# Residue replacements in a minibinder against a DUF3010 domain-containing protein

The target is a DUF3010 domain-containing protein.

Target sequence: MRVCGVELTGNEAIISILQLKNGLYDVPKVRATKLSLPDPINTDPLRKFQFEFSQLMKDYQVDTVVIKQRDLKGKYAGNPLSFKIEGALQLMSDLKVHVLSSHYIKEGLSFAQVKPDVRELGLKQFQNQAMLTAFAYLEQQAALSRSNQ

Starting binder sequence: MSLEGIPATLDELKEALQRVAEELIREDPSLLIFFPDPGKDAAVLLISPSRGRRYTFLVKDGVIHDLTEKKDSMYDLIVKKIVEALEEIQAAQ

Predicted starting complex, target first:
């Protein structure tokens, strides 16, 4: 199972790809750490962003994309541009796309009792939340597999 | 025993760990094993939450550097199994 974790910030989708197979985590070398939406107003740039993201997932054989949920309202509400990007990613075909709540992510992280340091994995510091989102999802899926024995 | 100075490629170390992972996880079911992208600071990382230990190995210029700080009985098992697997892999080449 190869999973792309996503943190949406401003006009960017920050990514980290993790694979869990037989209890082993692989952090593949990925050509991009983020994708940006340079023109948030017009339709064609948004379609191009979605297409490029979809192609990146295909190139790295990602079957599932998991997006860290952002608040819709309140003091810590997400940037409107980030929600436009979220919608474009949710509409991608031939991929599973999940928006993961903070509760779901915290629960997944609790199964490991300790989390990997993003720099020990050869990732950039700004990829930390994308990495943890993917890691939490994979830990949740592994936990489900153990309970269905 | 230690992995410091043992000749191996990153691909050989990854294959060795793939061969022995089930046995290591049977000994410590909490064990997490990561094959990070070999960037500037990347290393092969094993984490045992139940023991509160990290076991870290870097391959640079065809040689393993052992960055593990605290070496317990689980470290000894990890090194033993990796050395055995590396010998088999390298002998088959």
């Amino acid at each position: 199972m190869r999973v792309c974790g996503v943190e949406l910030t401003g006009n960017e989708a920050i990514i980290s790809i993790l694979q869990l197979k037989n209890g082993l985590y692989d952090v593949p070398k990925v050509r991009a750490t983020k994708l940006s939406l340079p023109d948030p107003i017009n339709t064609d740039p948004l379609r191009k962003f979605q297409f490029e993201f979809s192609q990146l997932m295909k190139d790295y054989q990602v079957d599932t994309v998991v997006i860290k949920q952002r608040d819709l309202k309140g003091k810590y509400a997400g940037n409107p541009l980030s929600f436009k990007i979220e919608g474009a990613l949710q509409l991608m075909s031939d991929l599973k796309v999940h928006v993961l709540s903070s509760h779901y992510i915290k629960e997944g992280l609790s199964f490991a009792q300790v989390k990997p340091d993003v720099r020990e994995l050869g990732l950039k510091q700004f990829q930390n939340q994308a990495m943890l989102t993917a890691f939490a999802y994979l830990e949740q899926q592994a936990a489900l597999s153990r309970s269905n024995q | 025993m230690s992995l410091e100075g043992i000749p191996a490629t990153l691909d050989e170390l990854k294959e060795a760990l793939q061969r022995v992972a089930e046995e290591l996880i049977r000994e410590d079911p909490s064990l997490l094993i990561f094959f990070p992208d070999p960037g500037k600071d990347a290393a092969v990382l094993l984490i045992s939450p139940s023991r509160g230990r990290r076991y870290t190995f870097l391959v640079k210029d065809g040689v393993i550097h052992d960055l593990t700080e605290k070496k317990d009985s689980m470290y000894d098992l990890i090194v033993k199994k990796i050395v055995e697997a590396l010998e088999e892999i390298q002998a088959a080449q």

All structures and outcomes here are computed rather than measured, with each effect judged by comparing predicted interfaces.

## I25T

Q: How does the replacement I25T, in the binder's first helix, compare with the starting design?

A: It ranks worse, so the start remains the reference, the best design so far. Binder I25 rests against target G23, whereas the threonine candidate cannot be placed reliably on the target. Glycine leaves its backbone exposed, and isoleucine may cover that surface better than a smaller, more polar side chain.

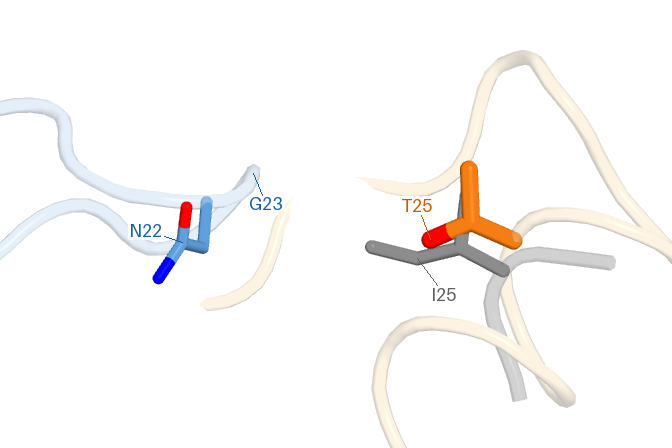
I25T beside target N22 and G23, with the old side chain in gray, the new one in orange and target residues in blue. In every panel, a dashed line is a polar contact in that particular model; a bond that most other predictions lack is treated as absent in the text.

## F34Y/D37R

Q: What follows from F34Y/D37R, both in the binder's first strand?

A: Predicted affinity falls, and neither replacement is kept. In the reference, binder F34 sits among target Y25, P116, L121 and F135. Binder D37 makes backbone hydrogen bonds with target V27 and L121 and touches P28 and K29. The candidate has no dependable binding arrangement. A hydroxyl in a nonpolar patch or an arginine near target K29 could be responsible, but the effects cannot be separated.

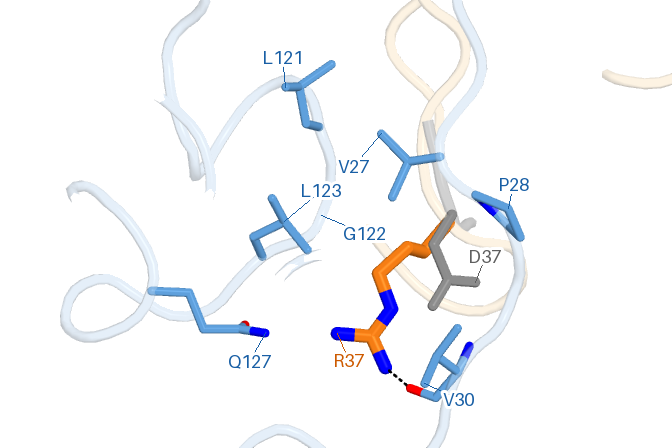
D37R with nearby target residues, including V27, P28, L121 and G122.

## R54Y

Q: What does R54Y do in the binder's third strand?

A: Predicted affinity rises sharply, and this candidate becomes the reference. Arginine's salt bridge to target E120 gives way to a tyrosine that lies against target V114 and hydrogen-bonds to the backbone of K115. Binder F35, K40 and A42 also gain contacts with target D26, G122 and L121, respectively. In this setting, the broader contact seems to outweigh the lost charge pair.

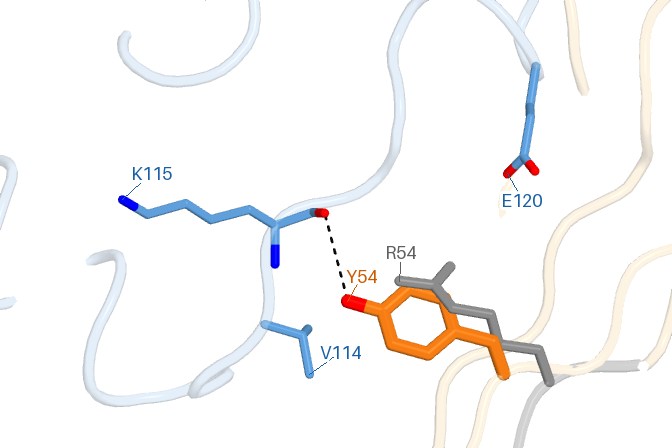
R54Y with target V114, K115 and E120.

## P49G

Q: With binder Y54 in place, how does the loop replacement P49G fare?

A: The candidate ranks worse and is set aside. Proline touches target A112, while glycine only grazes Q113. Binder L45 loses its contact with target P116, although binder I25 gains one with target G23. Glycine allows more backbone freedom, which may be unhelpful in the arrangement adopted with Y54.

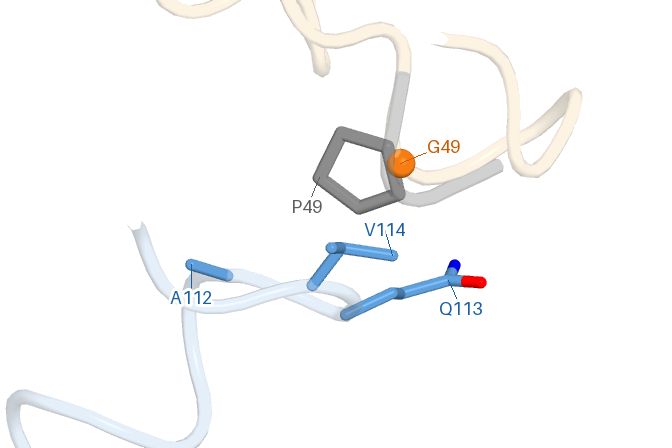
P49G beside target A112, Q113 and V114.

## P38K

Q: What happens with P38K, in the loop after the binder's first strand?

A: Predicted affinity falls steeply, so proline stays. Binder P38 lies against target K29, and with lysine there no convincing complex emerges. Two neighbouring positive charges may repel, and the loop may also miss proline's rigidity.

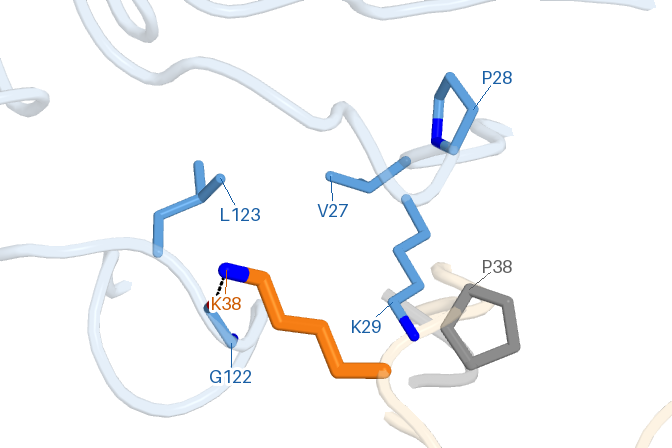
P38K near target V27, P28, K29, G122 and L123.

## P36D

Q: How does the binder respond to P36D in its first strand?

A: It ranks far worse, leaving the reference unchanged. Binder P36 contacts target L121, while the aspartate candidate has no trustworthy placement. Pressing a carboxylate against leucine would probably strip away its water without supplying a polar partner.

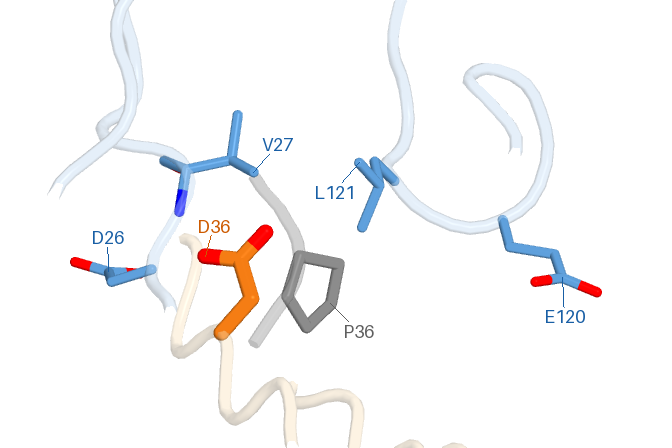
P36D with target D26, V27, E120 and L121.

## I33V

Q: Where does I33V, also in the binder's first strand, rank?

A: Far worse than the reference, so isoleucine is retained. Binder I33 touches target L24 and pairs its backbone with target Y25. Valine also suits a strand and is just one carbon smaller, yet the predicted complex becomes unreliable. Isoleucine's extra reach toward L24 may matter.

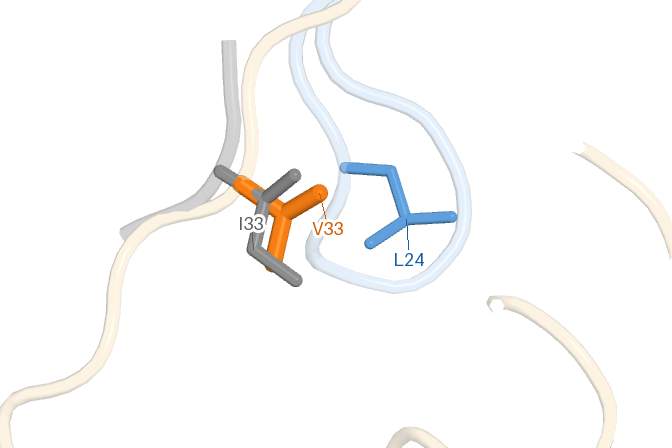
I33V next to target L24.

## P49G/Y54R

Q: What comes of combining P49G/Y54R, in the binder's loop and third strand?

A: Predicted affinity rises, and both replacements enter the reference. The binder shifts on the target. Its position 49 trades contact with target A112 for a faint touch on V114. Its position 54 leaves target V114 and K115 to hydrogen-bond with the backbone of E120.

Binder I25, D37 and L46 gain contacts with target L24, P28 and E120, respectively. Lost are the salt bridge from binder K14 to target D26, the backbone bond from binder D37 to target L121, and the contact of binder K40 with target G122.

Since arginine is restored, this reference differs from the start only by P49G. Glycine is thus favored alongside R54 but not Y54, perhaps because a freer loop helps only in the shifted arrangement.

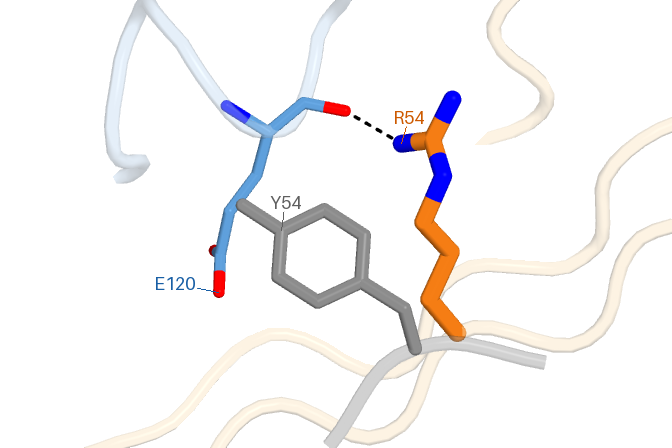
Y54R beside target E120, with the old binder laid onto the new pose.

## E22I/L46P

Q: How does E22I/L46P, in the binder's first helix and second strand, compare?

A: It ranks far worse, and both replacements are dropped. Binder E22 only brushes target N22 and L24, while binder L46 leans on target E120. The candidate cannot be positioned with confidence. Proline lacks the backbone hydrogen used in strand pairing and is a plausible cause, but neither replacement is tested alone.

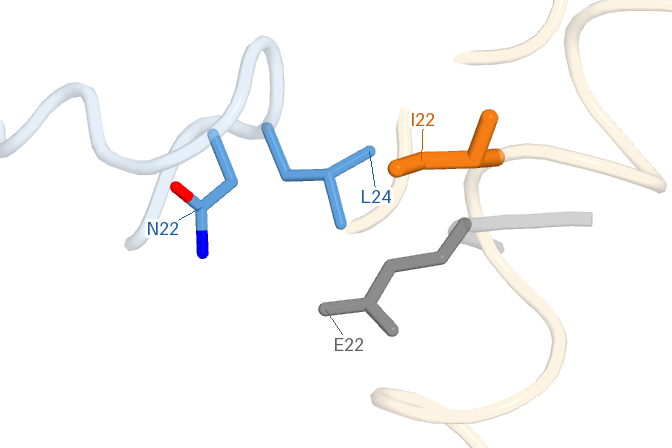
E22I near target N22 and L24, with the candidate laid onto the earlier design's pose.

## F34R

Q: What is the effect of F34R in the binder's first strand?

A: Predicted affinity falls a long way, and the reference stands. The phenylalanine ring nestles among target Y25, P116, L121 and F135, whereas arginine yields no credible complex. This largely nonpolar patch probably offers little to compensate for burying a charge.

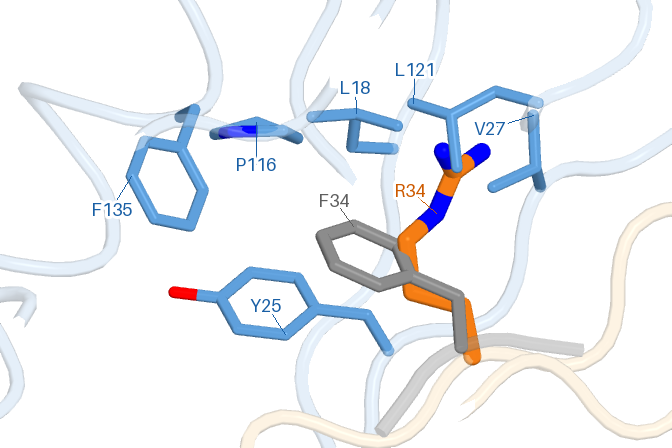
F34R among target residues including Y25, P116, L121 and F135, with the candidate laid onto the earlier design's pose.

## L32V/G49A

Q: How does L32V/G49A, in the binder's first strand and a loop, turn out?

A: This candidate ranks far worse and is not carried forward. Binder V32 keeps leucine's contacts with target Y25, V114 and F135, while binder A49 meets target Q113 instead of skimming V114. The binder shifts, so that its A21 and I25 leave target L24 as its Q18 arrives there. Binder L45 takes over from L46 at target E120, and binder K14 regains its salt bridge with target D26. These exchanges do not clearly explain so large a drop, and neither replacement can be singled out.

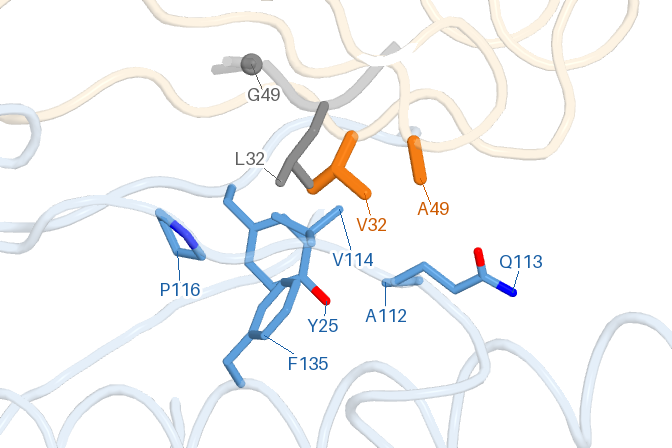
L32V/G49A with target Y25, A112, Q113, V114, P116 and F135.

## F34D

Q: What does F34D do in the binder's first strand?

A: Predicted affinity falls heavily, so phenylalanine remains. Without the ring that contacts target Y25, P116, L121 and F135, the binder's placement is uncertain. Both charges fare badly here, which suggests a need for nonpolar bulk.

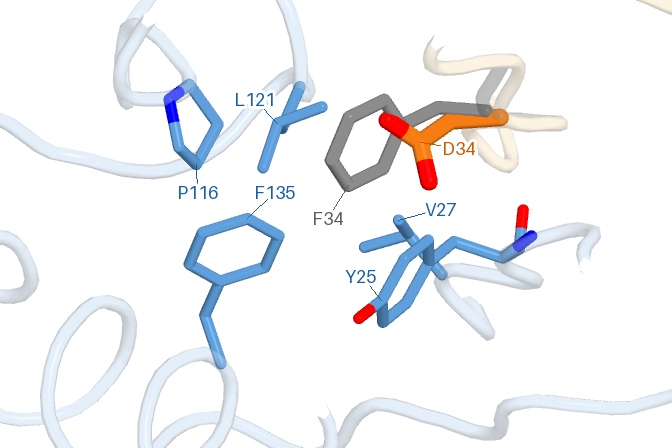
F34D among target Y25, V27, P116, L121 and F135, with the candidate laid onto the earlier design's pose.

## I33K

Q: How does I33K, in the same binder strand, rank?

A: It ranks far worse, and the reference holds. Isoleucine supplies a contact with target L24 and backbone pairing with Y25, while lysine gives no reliable complex. Together with the valine result, this suggests that both shape and nonpolar character count at binder position 33.

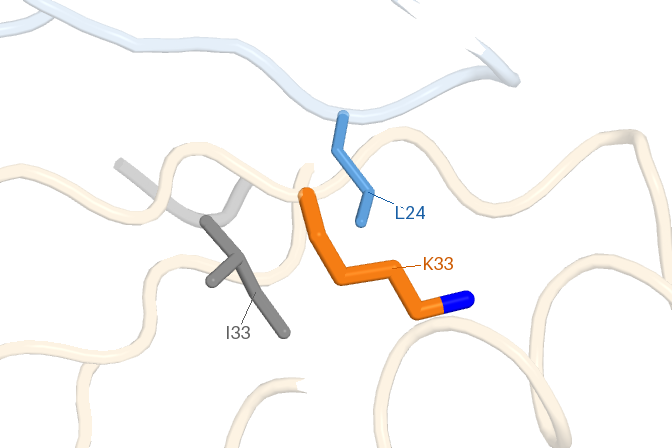
I33K next to target L24.

## P36I

Q: What happens with P36I in the binder's first strand?

A: Predicted affinity rises greatly, making this candidate the reference. Proline touches target L121, and isoleucine reaches both L121 and V27. Binder K14 regains its salt bridge with target D26, binder L17 meets target L24, and binder Q18 hydrogen-bonds to the backbone of target K21. In exchange, binder I25 and F35 leave target L24, and binder D37 leaves target P28.

Isoleucine favors strands and probably fills this nonpolar site more fully, a reading that also fits the poor showing of aspartate.

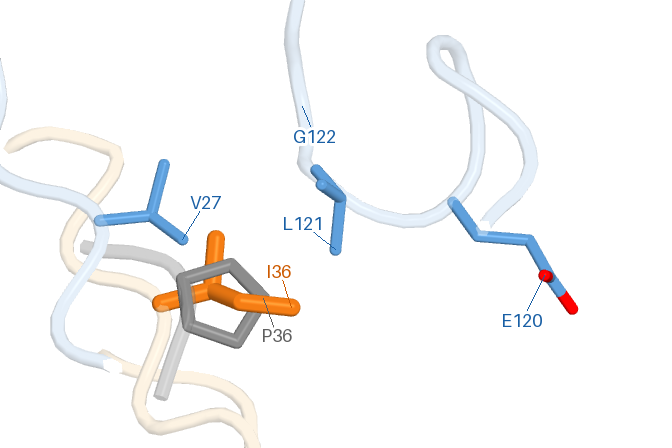
P36I with target V27, E120, L121 and G122.

## Q18E

Q: How does Q18E, in the binder's first helix, fare?

A: Predicted affinity is essentially unchanged, and the reference keeps glutamine. Binder Q18 touches target K21 and L24 and bonds to the K21 backbone, whereas glutamate only skims target N22 and L24. Binder F35 regains contact with target L24. Either that compensates, or the glutamine contacts contribute little.

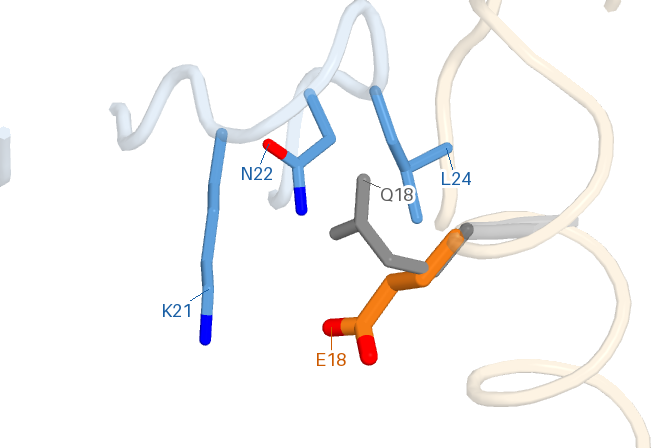
Q18E beside target K21, N22 and L24.

## The design with P36I/P49G

The best design overall carries P36I/P49G. It ranks far better than the start, and its interface is predicted with confidence.

Final binder sequence: MSLEGIPATLDELKEALQRVAEELIREDPSLLIFFIDPGKDAAVLLISGSRGRRYTFLVKDGVIHDLTEKKDSMYDLIVKKIVEALEEIQAAQ

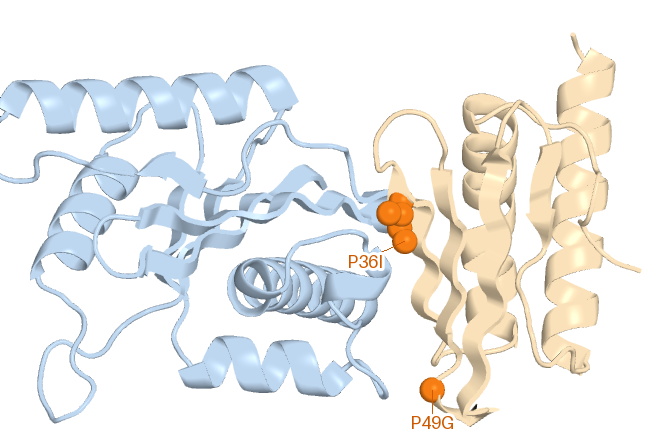
The whole final complex, with the target in pale blue, the binder in pale orange and the P36I/P49G replacements as orange spheres.

## What this target wants from a binder

The predictions favor a binder strand, spanning positions 33 to 37, whose backbone pairs with target Y25, V27 and K29. Along it they favor well-fitted nonpolar side chains: isoleucine at 33 against target L24, phenylalanine at 34 among target Y25, P116 and L121, and isoleucine at 36 against target V27 and L121.

The binder's first helix covers target G23 and L24, with isoleucine preferred to threonine at 25 and either glutamine or glutamate accepted at 18. Binder positions 49 and 54 are best chosen together. Tyrosine at 54 is preferred when 49 is proline, but the top pairing is G49 with R54, which forms a salt bridge to target E120 in the final model.

The predictions argue against charges at binder positions 33, 34 and 36, valine at 33 and lysine at 38. They also disfavor F34Y/D37R, E22I/L46P and L32V/G49A, although these are judged only as pairs.